Researcher: The target is a protein from Oceanospirillales with a lysozyme inhibitor LprI-like N-terminal domain, and our sequence may be just one domain of it.

Target: MNKMISLLFAFVSLSAFATDAAPDCQNATTTMEINQCALLQLEMAEAEMYRYLDAALNDHEADASLVESIQLAQEAWEGYREAHCDAVYTQWRDGTIRGVMSLSCKKQLTQARTHTLWASFLITMEGESSLPEPEH

Starting minibinder: DDEFDDAVARIVYQILNLGDDGGDEEEAKELFEKLESLLENNSDDDDDDEKYKNIKKYILKFLAQIKNQ

What is the site like?

Modeller: It is mostly helical, with hydrophobic target residues I34, W92, I97, V100 and M101 alongside polar T31, T96, K107 and Q108. Binder helices 1 and 3 face it. All structures and binding effects here come from computer prediction, not laboratory measurement.

Researcher: What does D5->Y do in binder helix 1?

Modeller: It scores far below the starting design. D5 rests against target T96, but with tyrosine the complex cannot be placed reliably. The ring may be too bulky there.

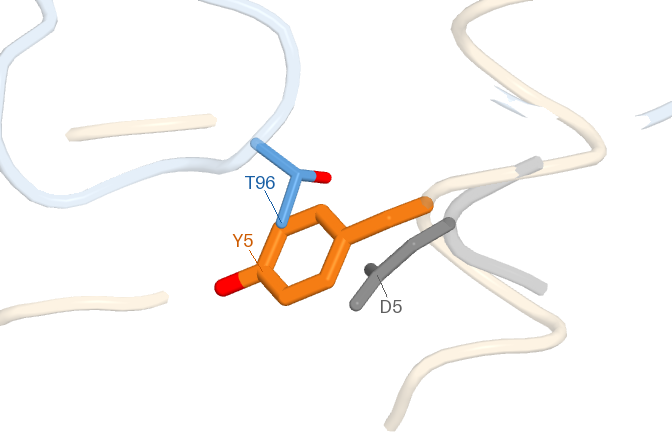
D5->Y beside target T96, with the old side chain gray, the new one orange and the target blue. Each close-up shows one of several predicted models, with close polar atoms joined by dashes; the text counts only contacts that most of the models share.

Researcher: And A9->D, a turn along?

Modeller: This is predicted to be advantageous and becomes the current lead. Alanine only grazes the target, whereas aspartate hydrogen-bonds to target T31 and T96 and touches I97. The threonine hydroxyls plausibly suit a short carboxylate. Binder Y13 also gains target V100, while D5 leaves T96.

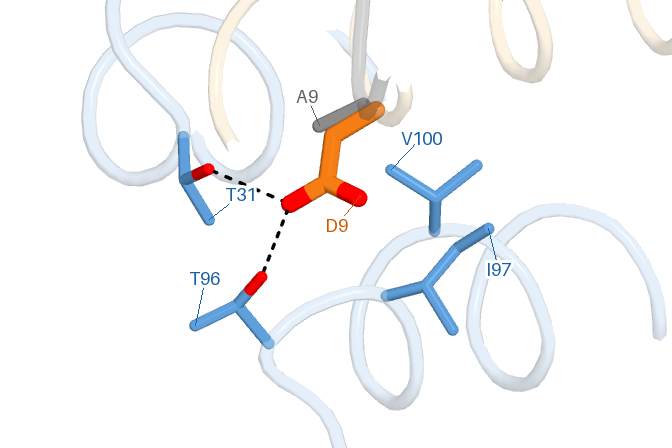
A9->D with target T31, T96, I97 and V100.

Researcher: What about D9->Y/R10->I?

Modeller: The variant scores far below the current lead, with no dependable binding arrangement. It removes the aspartate that bonds to the threonines and the arginine lying against target I34. Either substitution could be responsible.

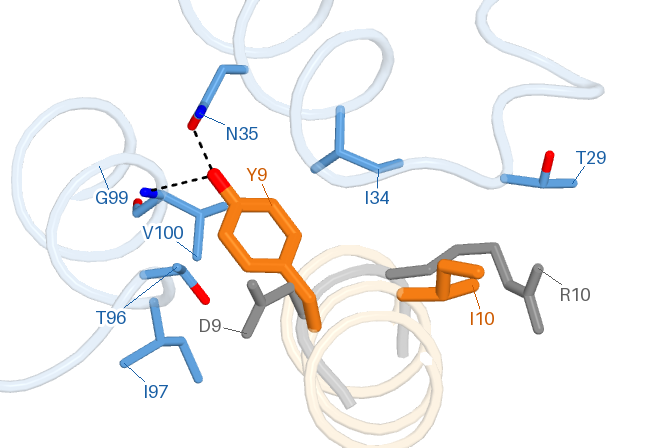
D9->Y/R10->I near target I34, T96 and I97.

Researcher: How does D9->H/Y58->V fare?

Modeller: It is predicted to be very damaging. Histidine still bonds to target T31, and now to the backbone of T96. In helix 3, valine keeps target W92 but loses M101, which tyrosine reaches. Binder I55 and D20 lose contacts too, so the blame cannot be assigned.

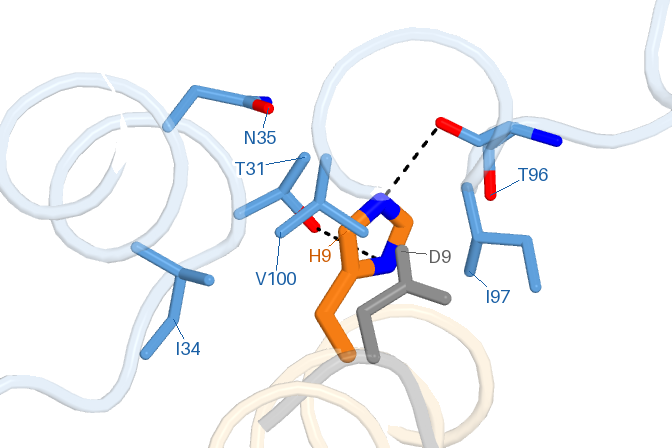
D9->H with target T31, I34, T96 and I97.

Researcher: Take D6->W, in helix 1.

Modeller: That scores below the current lead. Aspartate hydrogen-bonds to both the side chain and backbone of target T31. Tryptophan spreads over T29, T30 and T31 without those bonds, suggesting that polar pairing matters more here than coverage.

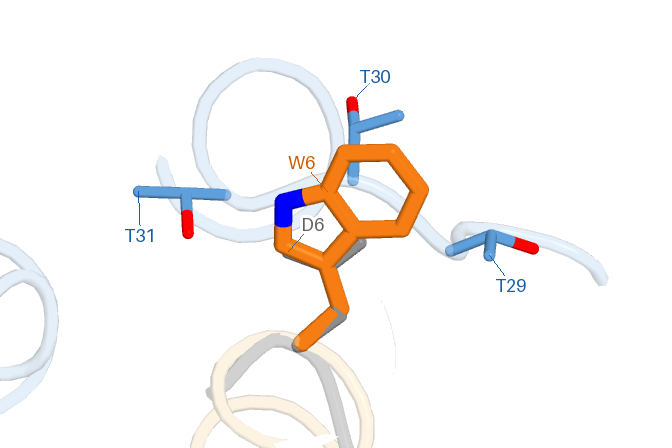
D6->W with target T29, T30 and T31.

Researcher: What happens with Y13->L, mid-helix?

Modeller: It is predicted to be tolerated, scoring about level, and is not kept. Leucine retains target C37, A38 and V100 but drops I34, which binder D9 picks up while losing its T31 bond. An aromatic ring seems optional on this nonpolar patch.

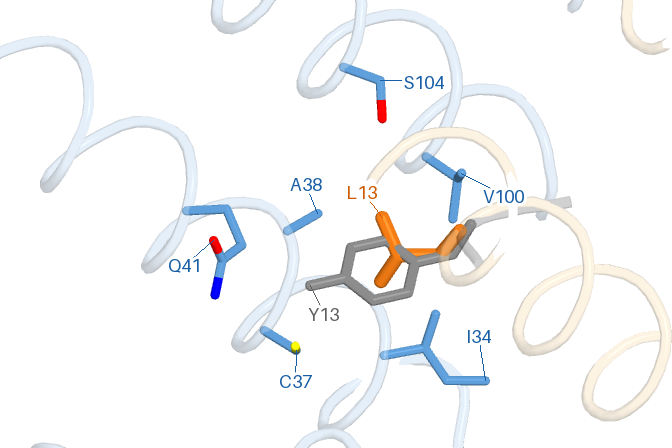
Y13->L with target I34, C37, A38 and V100.

Researcher: And I55->H, in helix 3?

Modeller: The prediction is that it is damaging. Isoleucine nestles against target W92 and I97, while histidine meets only G95, and binder Y58 loses M101. A polar ring probably matches this greasy surface poorly.

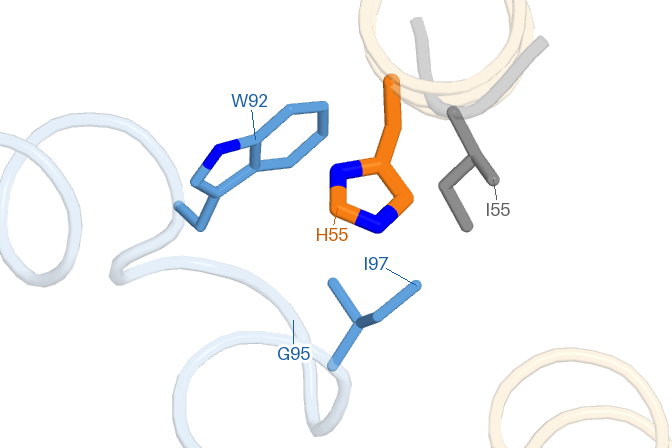
I55->H with target W92, G95 and I97, the old binder overlaid on the new pose.

Researcher: What of L16->Y/D20->Y, late in helix 1?

Modeller: The pair scores below the current lead. Y16 keeps target S104 and adds M101. Y20 still bonds to target Q111 but gives up aspartate's salt bridge with K107 and bond to H136. The binder shifts, and its N17 also loses K107. Lost charge pairing is a plausible cause, though neither substitution is isolated.

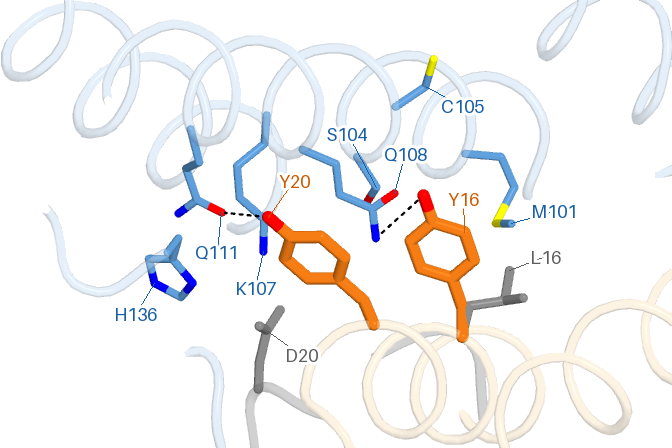
L16->Y/D20->Y with target M101, S104, K107, Q108, Q111 and H136, the old binder overlaid on the new pose.

Researcher: How about V8->W/G19->E, also in helix 1?

Modeller: Together they are predicted to be severely damaging. V8 only brushes target I97, as G19 does H136, and neither replacement holds a contact. Binder I55 loses I97, but the contacts hardly explain so large a drop.

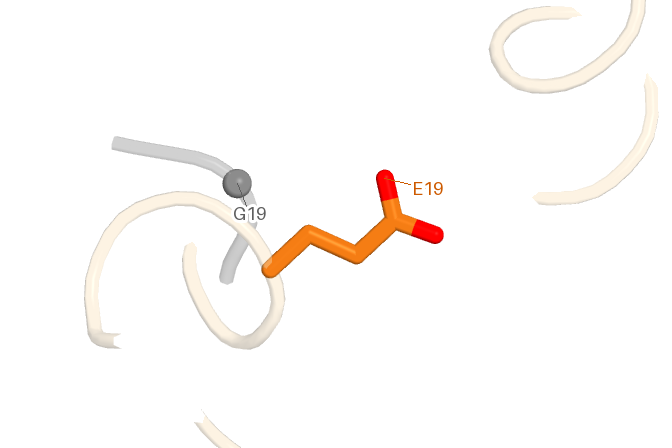
G19->E, with no target residue near enough to show.

Researcher: What does F62->D do in helix 3?

Modeller: It scores below the current lead. Phenylalanine leans on target Q108, which aspartate scarcely reaches. The ring's broad surface is probably what is missed.

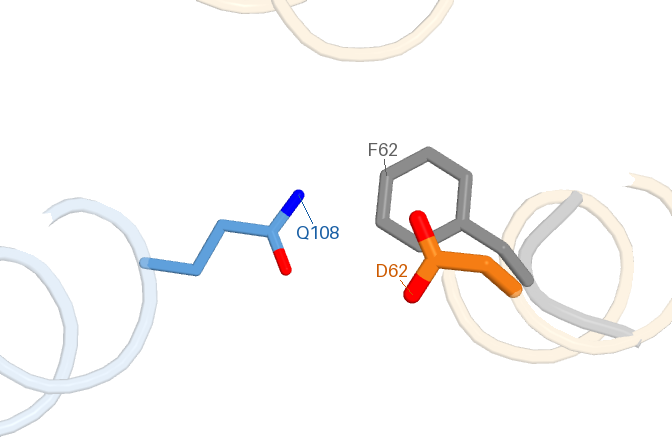
F62->D beside target Q108.

Researcher: And D21->E, in helix 1?

Modeller: This scores above the current lead and replaces it. Neither residue maintains a target contact, so the interface offers no explanation. Glutamate generally suits helices better than aspartate, which might contribute.

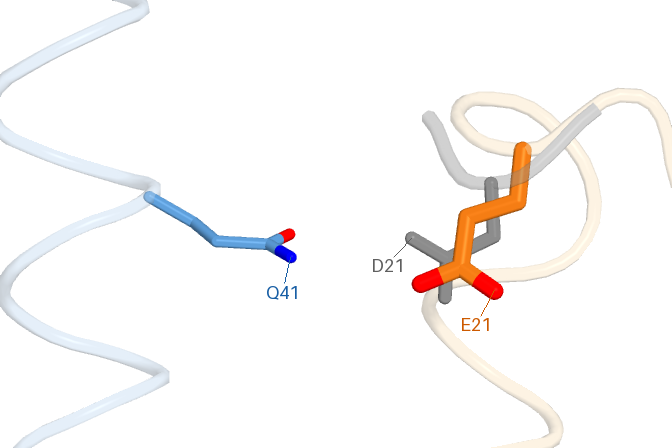
D21->E near target Q41.

Researcher: What comes of D9->A/V12->I?

Modeller: The variant falls far below the current lead's score. Alanine forfeits the hydrogen bonds to target T31 and T96. Isoleucine loses valine's contact with I97 and only skims V100 and M101. The loss fits aspartate's earlier benefit, but position 12 may share the responsibility.

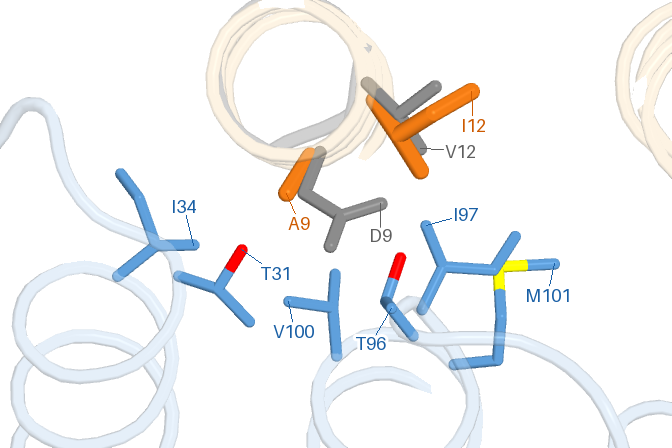
D9->A/V12->I with target T31, T96, I97, V100 and M101.

Researcher: And R10->K?

Modeller: It is predicted to be tolerated, with little change, and the current lead stays. Both long, positive side chains lie against target I34, and the backbone hydrogen bond simply moves from target T29 to A28.

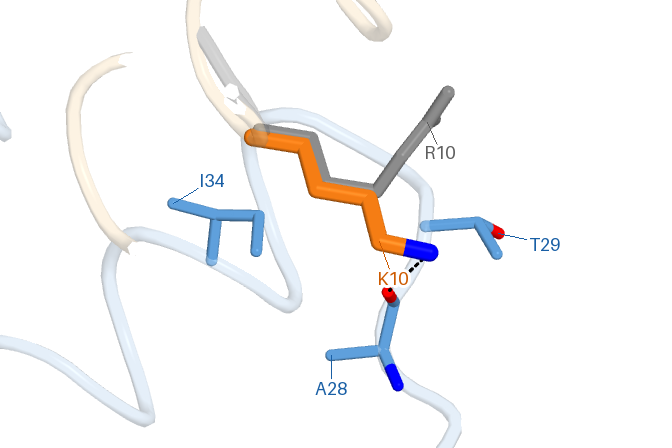
R10->K with target A28, T29 and I34.

Researcher: What about E50->K/N54->Q, in helix 3?

Modeller: This pair is predicted to be advantageous and is carried forward. Position 50 makes no lasting target contact either way, and glutamine meets target W92 as asparagine does. The backbone of binder L16 gains a bond to target K107, but neither substitution can be credited alone.

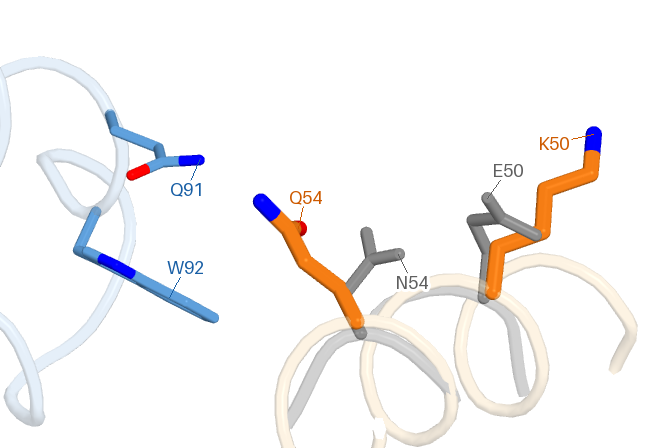
E50->K/N54->Q near target Q91 and W92.

Researcher: How does R10->K/L16->F compare?

Modeller: It scores above the current lead and takes over. Lysine keeps target I34 but loses the T29 bond. Phenylalanine retains target S104 and the backbone bond to K107 while adding M101, and binder V12 gains V100. Since R10->K alone is neutral in the preceding lead, fuller hydrophobic packing by F16 is the likelier cause. Y16 also reaches M101, but its pairing with D20->Y obscures that comparison.

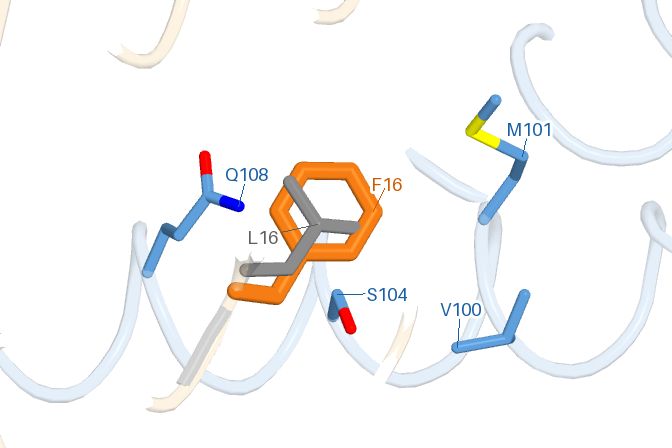
L16->F with target V100, M101, S104 and Q108.

Researcher: And F62->P?

Modeller: Proline is predicted to be highly damaging. Position 62 loses target Q108, although binder F16 now touches it. Proline also lacks the backbone NH used in helical hydrogen bonding, so it may distort helix 3.

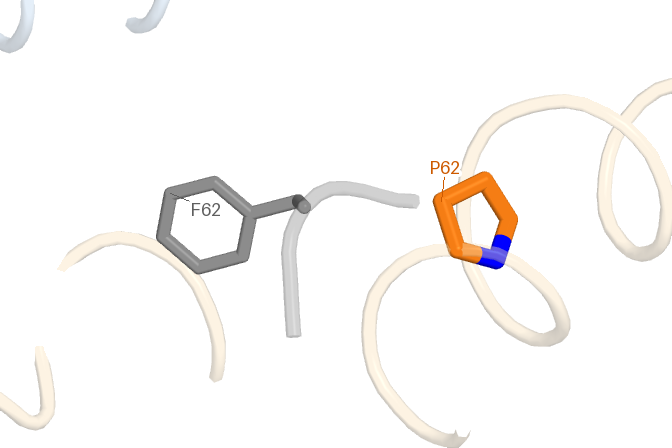
F62->P, with the old binder overlaid on the new pose and no target residue near enough to show.

Researcher: What does N41->E do in binder helix 2?

Modeller: It scores about the same as the current lead and is not adopted. Neither side chain engages the target steadily, which fits the lack of effect.

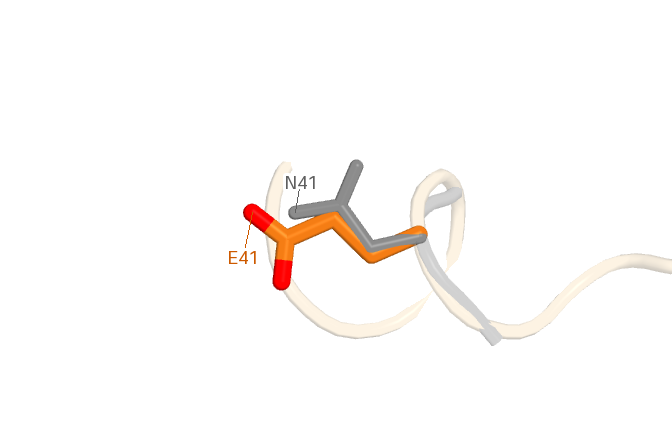
N41->E, with no target residue near enough to show.

Researcher: Which design is best overall?

Modeller: The one carrying A9->D/R10->K/L16->F/D21->E/E50->K/N54->Q. It scores far above the start, with a confidently predicted interface.

Final design: DDEFDDAVDKIVYQIFNLGDEGGDEEEAKELFEKLESLLENNSDDDDDDKKYKQIKKYILKFLAQIKNQ

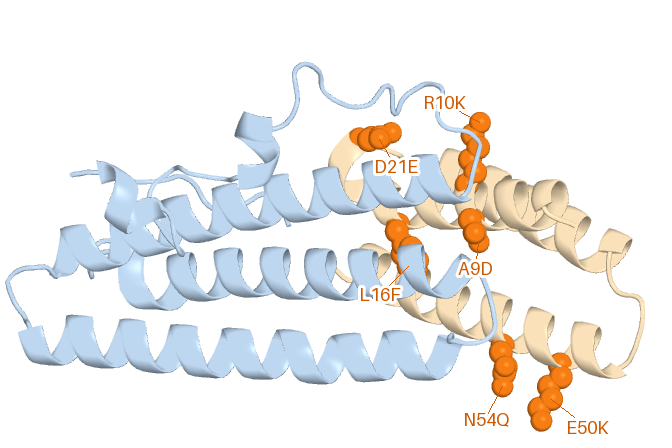
The final complex, with the target pale blue, the binder pale orange and side chains that differ from the start as orange spheres.

Researcher: So what does this target want from a binder?

Modeller: The predictions favor a hydrophobic center flanked by polar anchors. At one end, binder D6 and D9 bond to target T31, with D9 also engaging T96. At the other, binder N17 and D20 pair with target K107, though their individual worth is unresolved.

Between them, the favored binder has V12 against target I97 and V100, tyrosine or leucine at 13 over C37 and A38, and F16 against M101. Position 10 accepts arginine or lysine beside target I34. From helix 3, I55 and Y58 cover target W92, and F62 meets Q108. E21 and the K50/Q54 pair are also favored, for less clear reasons.

The predictions argue against large aromatics at binder positions 5 and 6, histidine at 55, and aspartate or especially proline at 62. Replacing D9 or D20 also looks risky, although those losses all come with a second substitution.